# Engineering a minibinder for the At5g08430 SWIB/MDM2 domain

The target is the SWIB/MDM2 domain of the uncharacterized Arabidopsis thaliana protein At5g08430.

Target sequence: RFEFVGWGSRQLIEFLHSLGKDTSEMISRYDVSDTIAKYISKEGLLDPSNKKKVVCDKRLVLLFGTRTIFRMKVYDLLEKHYKE

Starting binder sequence: HVFILIKILIKILRKLYEKYASEPLYNFVMFLYHLRDKAKEEGIPEEETEKIIIKQIKEFLKKV

Predicted starting complex, target first:
Amino acid sequence: RFEFVGWGSRQLIEFLHSLGKDTSEMISRYDVSDTIAKYISKEGLLDPSNKKKVVCDKRLVLLFGTRTIFRMKVYDLLEKHYKE
Amino acid sequence: HVFILIKILIKILRKLYEKYASEPLYNFVMFLYHLRDKAKEEGIPEEETEKIIIKQIKEFLKKV
């Protein structure tokens, strides 16, 4: 259901481009998840009243389509964004 | 197929994180995902990967 740009969904590739990442070659699923985890920490997106939840900023809403996600679900939410 | 047990164990660990919000538990689940993906990339037999992951889970649970 997603449009894919090479190895990743358009939303994922655009998110990574917005962070200055080179997406011309496939980035491992661990490295993508780690990049997003570091972004969440750097931007202070964990809900201060409930650190199990991420309050998505504009960039993460474009990627995941929702304002709130569980921190531990990020790896699973990314599964559909990889072409294979 | 072989990874069904690992998926179940990781799901249980995720549920524990949702309850306790532990940073070490979060980091450990991420570590297990990395081990699974790297083992596949290196061609390590699935049975051997499963034993390694189960051992890591056992060691982690003894610490908590």

All structures and binding outcomes here are computed predictions, and none has been measured.

## 1. Mutant Y17L/H34W

Binder Tyr17, in helix 1, becomes leucine, and His34, in helix 2, becomes tryptophan. The starting design has no reliable placement on the target, so neither original residue has assignable contacts.

When Y17L/H34W is modeled, it appears to impair binding. The placement remains uncertain, leaving no contacts to explain the decline. The starting design is kept.

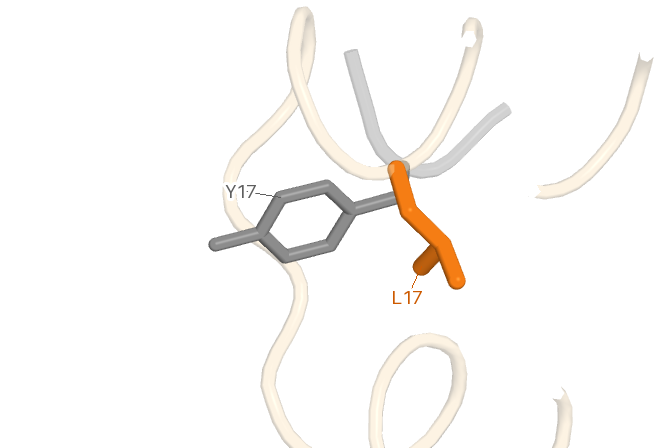
Y17L, with the old binder overlaid on the new pose, the old side chain gray and the new one orange; target residues, blue in close-ups, are too distant to appear here. Only one of the repeated predictions is pictured each time, with dashes for its possible hydrogen bonds; the text goes by what most predictions agree on, which may be fewer bonds.

## 2. Mutant Y17E/E18D/Y33V

These changes put an acid at binder position 17, shorten the one at 18 and remove the ring at 33. The original contacts are again unknown.

By the model's reckoning, this mutant is a weaker binder than the starting design. It also lacks a dependable pose, so the cause is unclear, and the changes are dropped.

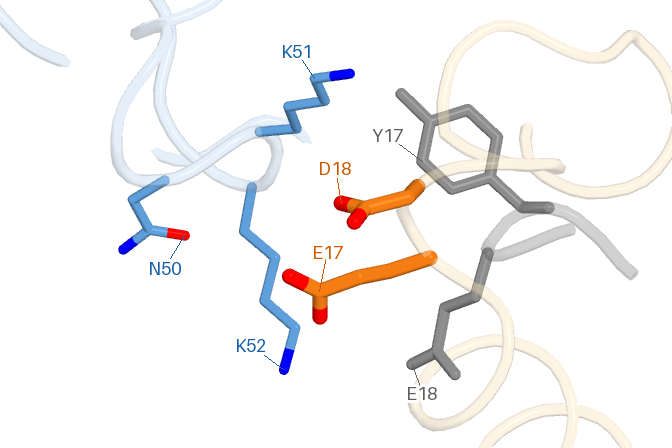
Y17E/E18D near target Asn50, Lys51 and Lys52, with the old binder overlaid on the new pose.

## 3. Mutant P24E/L32F/H34K

Binder Pro24, Leu32 and His34 all lie in helix 2 and have no established partners on the target.

The binding outlook for P24E/L32F/H34K is likely positive. A defined pose emerges, with binder Lys34 against target Tyr30, while binder Glu24 and Phe32 make no lasting target contact. Lysine's long hydrocarbon stem can lie along an aromatic ring, and replacing proline may steady the helix, but the contributions cannot be separated. All three changes are carried forward.

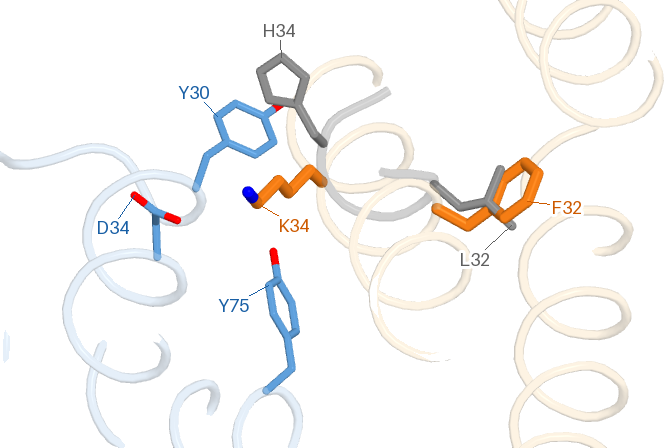
H34K and L32F with target Tyr30, Asp34 and Tyr75.

## 4. Mutant F28L/E41R

In binder helix 2, Phe28 has no consistent target contact, and Glu41 only grazes target Arg29.

This mutant's predicted binding is stronger than that of the best design so far. Binder Leu28 stays off the interface, Arg41 brushes target Met26 and Ser28, and a salt bridge from binder Arg36 to target Glu79 disappears. These contacts do not explain the gain. Both changes are kept.

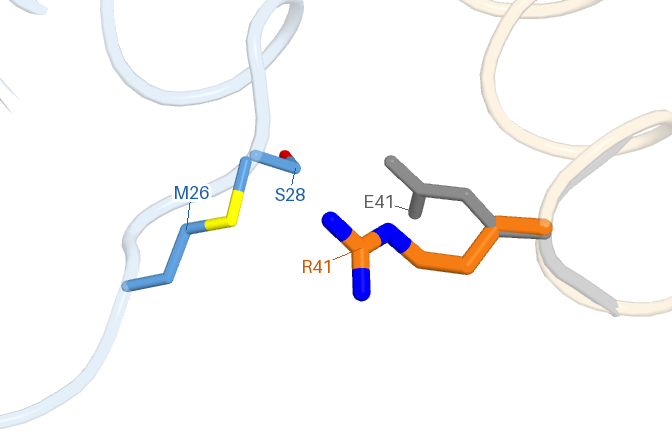
E41R beside target Met26 and Ser28, with the old binder overlaid on the new pose.

## 5. Mutant H1S/M30Q/R36E

Binder His1 sits in a terminal loop without a target partner. In helix 2, Met30 lightly touches target Met72, and binder Arg36 skims target Tyr75.

The binder with H1S/M30Q/R36E is predicted to outbind the best design so far by a wide margin. Its Ser1 and Glu36 make no persistent target contact, and its Gln30 just reaches target Tyr30 and Met72. Elsewhere, binder Asp37 gains a hydrogen bond to target Ser28, while binder Tyr17 loses one to target Arg71. Since the new side chains touch so little, the benefit may be indirect, through better seating of helix 2. The changes are adopted together.

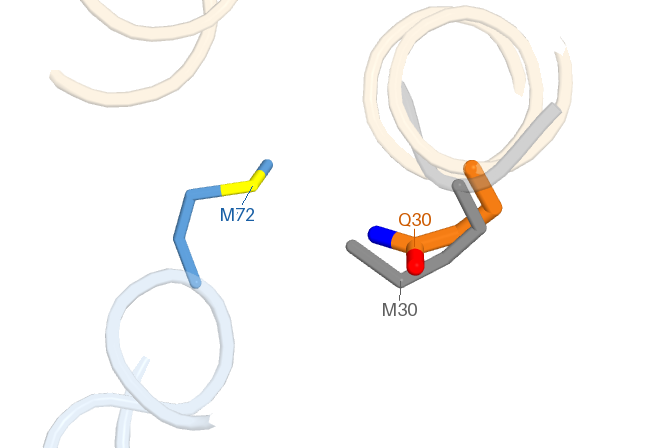
M30Q beside target Met72.

## 6. Mutant V29K/Y33M

On binder helix 2, Val29 rests against target Met72, and binder Tyr33 lies against target Tyr30 and Tyr75.

With V29K/Y33M, the binder is expected to bind far less avidly than the best design so far. Both new side chains keep the old partners, but binder Arg14 loses its contact with target Met72 and its salt bridge to target Asp76. Binder Tyr17 gains hydrogen bonds to target Arg71 and the Lys51 backbone. A charge against nonpolar methionine, the loss of aromatic packing, or both could be responsible. Neither change is kept.

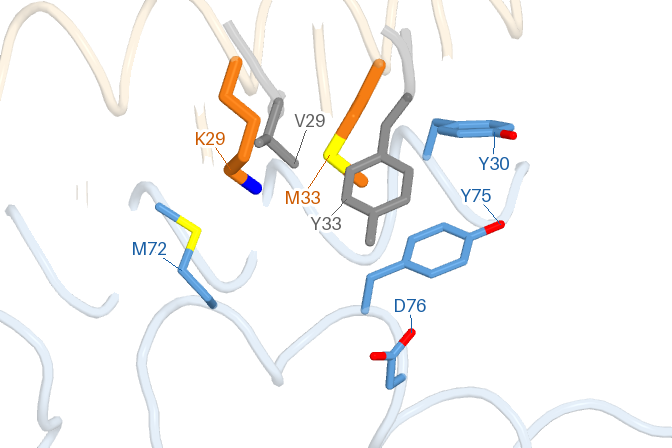
V29K/Y33M with target Tyr30, Met72, Tyr75 and Asp76.

## 7. Mutant E23Y/Q30L/D37Y

Three polar residues of binder helix 2 are replaced. Glu23 forms a salt bridge with target Arg71, Gln30 grazes target Tyr30 and Met72, and Asp37 hydrogen-bonds to target Ser28 while leaning on target Tyr30.

Modeling E23Y/Q30L/D37Y suggests that it severely impairs binding. The binder no longer docks convincingly, perhaps because polar anchors at both ends of the helix's contact face are removed at once. The mutant is discarded.

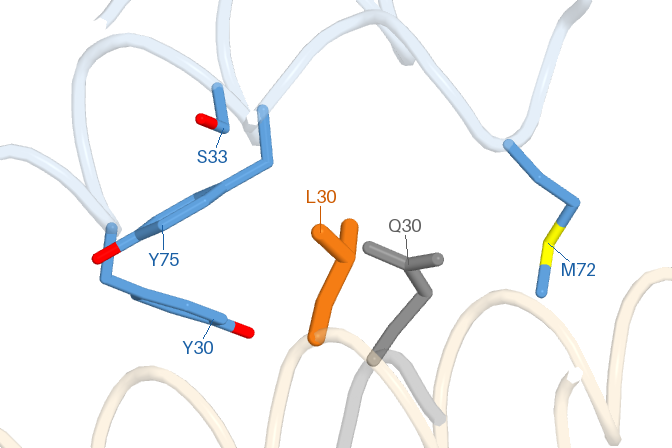
Q30L with target Tyr30, Ser33, Met72 and Tyr75.

## 8. Mutant Y26Q/Y33I/K34F

In helix 2, binder Tyr26 lies against target Arg71 and Met72. Binder Tyr33 meets target Tyr30 and Tyr75, and binder Lys34 also contacts that Tyr30.

The model rates this mutant a much weaker binder than the best design so far. No trustworthy pose remains. Losing two broad tyrosine surfaces plausibly costs more than a new ring at position 34 can repay, though no single change can be blamed. None is retained.

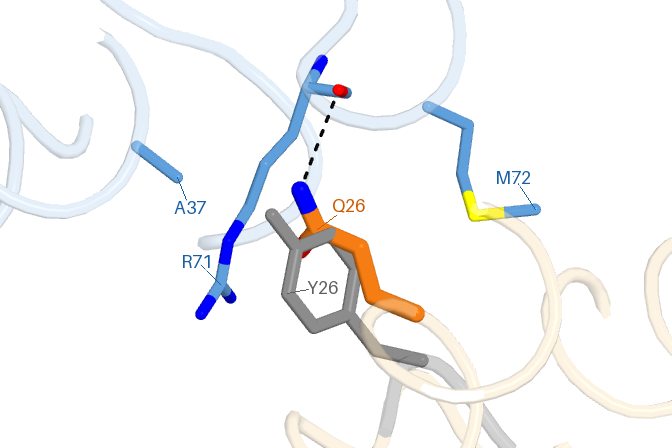
Y26Q with target Ala37, Arg71 and Met72.

## 9. Mutant Y17M/Q30Y/D37H

Binder Tyr17 nestles against target Lys52 and Met72. Binder Gln30 brushes target Tyr30 and Met72, and binder Asp37 engages target Ser28 and Tyr30.

The predicted outlook for binding is strongly negative. With the pose now uncertain, explanations are tentative: the binder gives up a packing ring and a hydrogen-bonding carboxylate, and adds bulk at position 30. The changes are dropped.

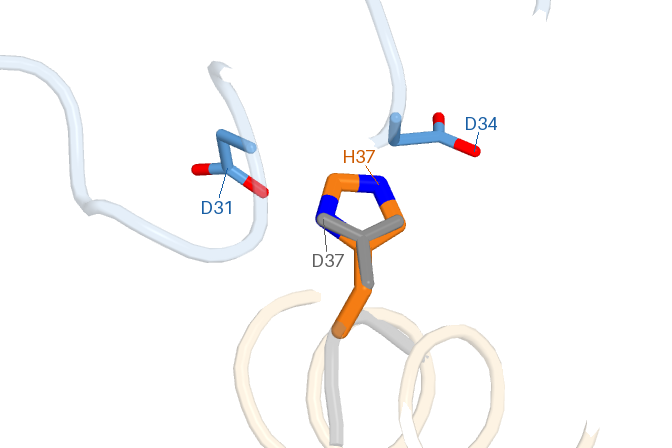
D37H near target Asp31 and Asp34, with the old binder overlaid on the new pose.

## 10. Mutant R14H/D37W

Binder Arg14, in helix 1, lies along target Met72 and forms a salt bridge with target Asp76, despite the nearby positive charge of target Lys73. Binder Asp37 bonds to target Ser28 and touches target Tyr30.

Binding of R14H/D37W is computed to be far weaker than that of the best design so far. Binder His14 still meets target Met72 but lacks the salt bridge, and binder Trp37 rests on target Ser28 and Arg29 without the hydrogen bond. Binder Ala21 also loses its backbone hydrogen bond to target Lys51. New hydrogen bonds, from binder Tyr17 to target Arg71 and binder Tyr33 to target Asp76, apparently cannot offset these polar losses. The mutant is set aside.

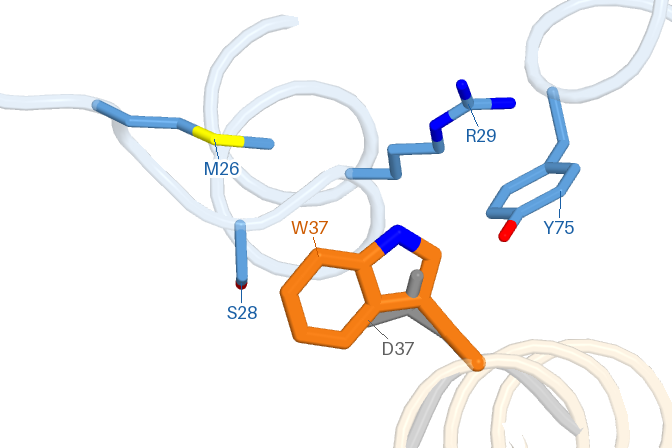
D37W with target Met26, Ser28, Arg29 and Tyr75, with the old binder overlaid on the new pose.

## 11. Mutant Y26F/Q30S

Binder Tyr26, which contacts target Arg71 and Met72, loses its hydroxyl. Binder Gln30, at the fringe of target Tyr30 and Met72, is shortened.

This mutant is predicted to fall far short of the best design so far. Binder Phe26 keeps the same partners, Ser30 hydrogen-bonds to target Tyr75, and binder Tyr17 bonds to target Arg71 and the Lys51 backbone. However, binder Lys34 moves from target Tyr30 to target Asp34, and binder Ala21 and Asp37 lose their bonds to target Lys51 and Ser28, respectively. The new hydrogen bonds seem to come at the price of a better arrangement. Neither change is kept.

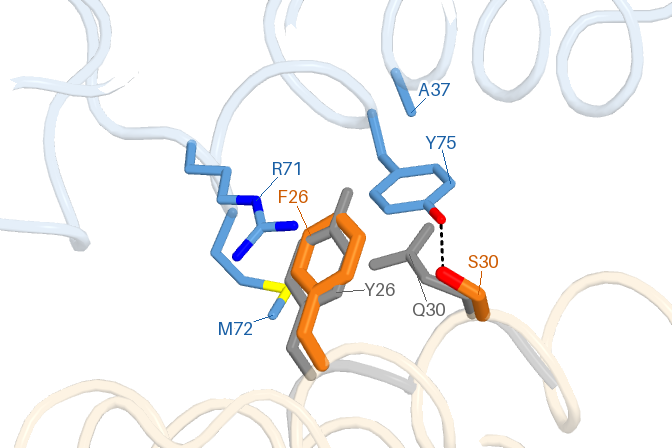
Y26F/Q30S with target Ala37, Arg71, Met72 and Tyr75.

## 12. Mutant R14N/Y33V/K34M

Binder Arg14 engages target Met72 and Asp76. Binder Tyr33 and Lys34 share target Tyr30, and the former also reaches target Tyr75.

By prediction, this mutant should bind less avidly than the best design so far. The pose shifts: binder Asn14 merely grazes target Met72, Val33 retains only target Tyr75, and Met34 meets both target tyrosines. Binder Tyr17 gains bonds to target Lys51 and Arg71, but binder Glu18 and Ala21 lose their backbone hydrogen bonds to the target's Lys51–Lys52 loop. The shorter side chains at 14 and 33 probably cannot span their former partners. The changes are dropped.

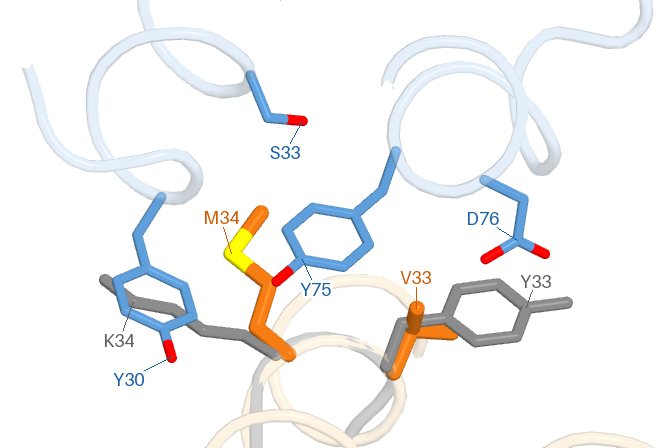
Y33V/K34M with target Tyr30, Ser33, Tyr75 and Asp76, with the old binder overlaid on the new pose.

## 13. Mutant K34H/L35I

Binder Lys34 lies against target Tyr30, whereas its helix 2 neighbor Leu35 has no regular target partner.

As modeled, K34H/L35I appears to leave binding essentially unaffected. Binder His34 maintains the contact with target Tyr30, and Ile35 stays off the interface. Histidine is the starting residue at 34, so lysine seems dispensable in this background, a reason not to credit it alone for mutant 3. The best design so far stays unchanged.

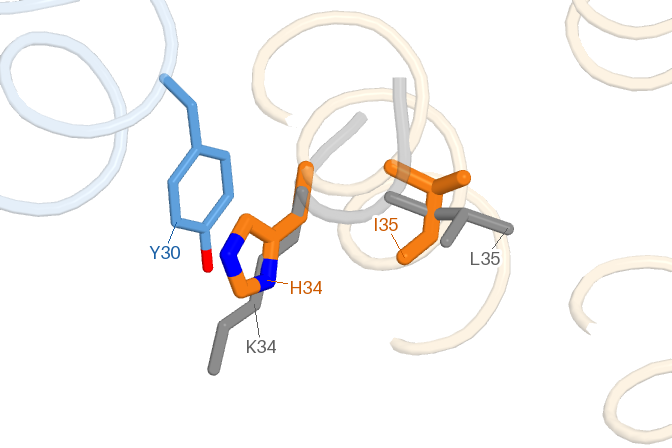
K34H/L35I with target Tyr30.

## 14. Mutant Y26F/Y33H

Two binder tyrosines give way to other rings: Tyr26, against target Arg71 and Met72, and Tyr33, against target Tyr30 and Tyr75.

By the model's estimate, Y26F/Y33H is a weaker binder than the best design so far. Binder Phe26 keeps its partners, but His33 reaches only target Tyr75. Binder Tyr17 and Asp37 gain hydrogen bonds to target Arg71 and the Tyr30 backbone, respectively, and binder Ala21 settles against target Lys51. Reduced packing at 33 may explain the loss, although both mutants containing Y26F fare worse, so that hydroxyl may matter too. Both tyrosines stay.

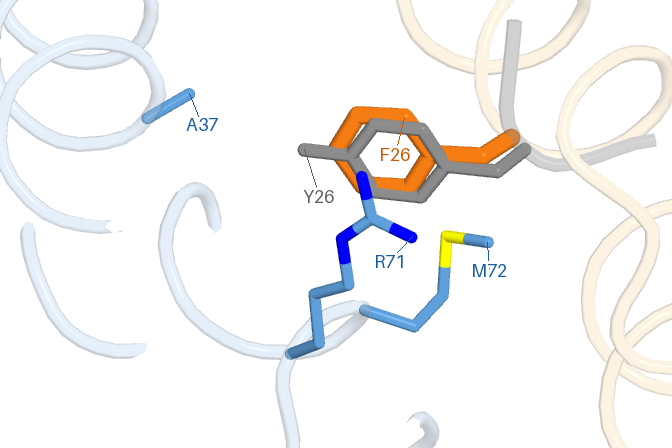
Y26F with target Ala37, Arg71 and Met72.

## 15. Mutant Y17L/D37K

Binder Tyr17 contacts target Lys52 and Met72, while binder Asp37 contacts target Ser28 and Tyr30.

The computed binding outlook for Y17L/D37K is sharply negative. No reliable pose is found. Leucine offers less surface than tyrosine, and lysine replaces a hydrogen-bond acceptor with a positive charge near target Arg29, so either could contribute. The mutant is discarded.

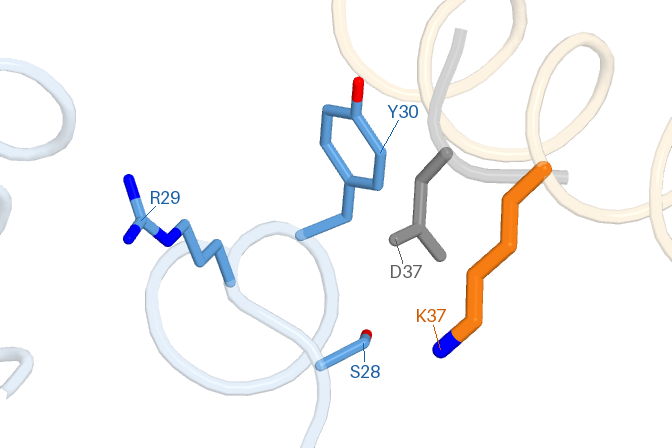
D37K with target Ser28, Arg29 and Tyr30.

## 16. Mutant A21G/Q56E

Binder Ala21, in the loop after helix 1, makes a backbone hydrogen bond to target Lys51 and rests against target Lys52. Binder Gln56, in helix 3, has no sustained target contact.

Here, predicted binding is slightly stronger than that of the best design so far. Binder Gly21 only brushes target Lys52 and lacks the hydrogen bond, and Glu56 finds no partner, so the contacts do not explain the small gain. A more flexible loop, or added negative charge facing a basic site from a distance, might help. Both changes are carried forward.

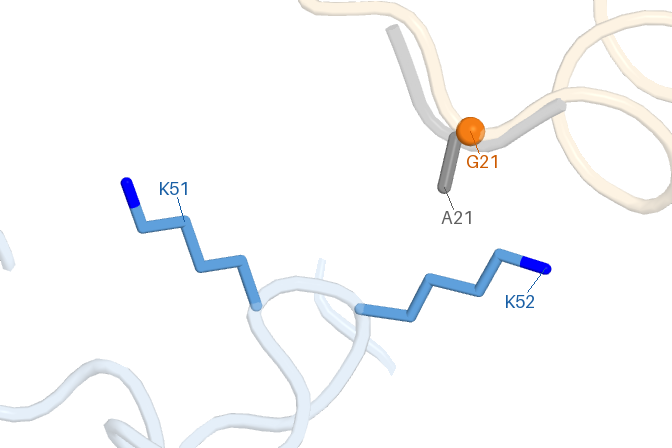
A21G with target Lys51 and Lys52.

## 17. Mutant R14N/Y26Q/D37M

Binder Arg14 engages target Met72 and Asp76, binder Tyr26 covers target Arg71 and Met72, and binder Asp37 meets target Ser28 and Tyr30.

The binder with R14N/Y26Q/D37M is predicted to greatly underperform the best design so far. It has no dependable placement, plausibly because a salt bridge, an aromatic contact and a hydrogen bond are removed together. The changes are not kept.

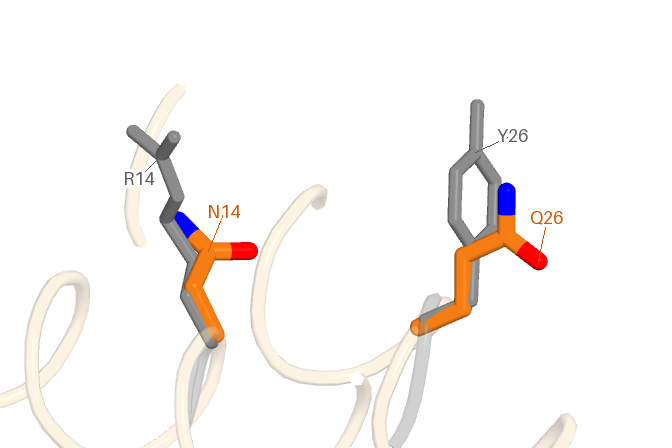
R14N/Y26Q, with the old binder overlaid on the new pose and no target residue near enough to draw.

## The resulting design and what the target favors

The best design overall is mutant 16, which carries H1S/A21G/P24E/F28L/M30Q/L32F/H34K/R36E/E41R/Q56E. Its interface is modeled with confidence, and its predicted binding is far better than that of the starting design.

Final binder sequence: SVFILIKILIKILRKLYEKYGSEELYNLVQFFYKLEDKAKREGIPEEETEKIIIKEIKEFLKKV

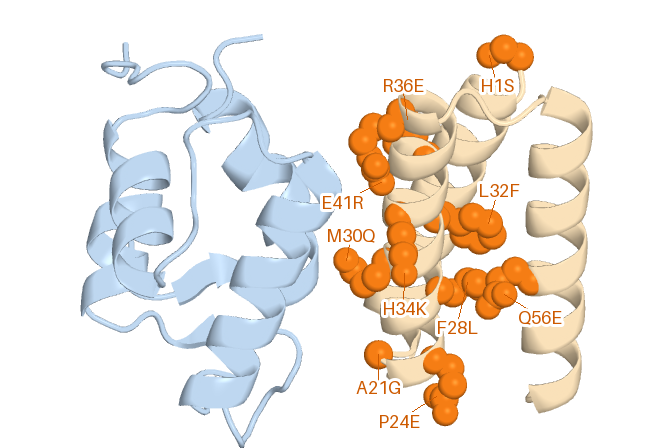
The final complex, with the target pale blue, the binder pale orange and side chains that differ from the start as orange spheres.

The predictions favor a binder that surrounds target Met72 with nonpolar surface, supplied by Tyr17, Tyr26, Val29 and the stem of Arg14. They also favor tyrosine at binder position 33, against target Tyr75 in the final model, and accept lysine or histidine at 34 against target Tyr30.

Around this packing, they favor matched polar partners: a long positive side chain at binder position 14 for target Asp76, an acid at 23 for target Arg71, and aspartate at 37 for target Ser28. Binder Glu18 adds a backbone hydrogen bond to target Lys52. Because every mutant combines changes, each preference is an inference.

The predictions disfavor removing the interface tyrosines, shortening Arg14, putting a charge at 29, or replacing Asp37 with a bulky or positive residue. Extra hydrogen bonds are no guarantee of improvement, since the one from binder Tyr17 to target Arg71 recurs in mutants with weaker predicted binding. Once a pose is established, the predictions favor preserving the central side chains and varying positions at the rim of the interface or beyond it.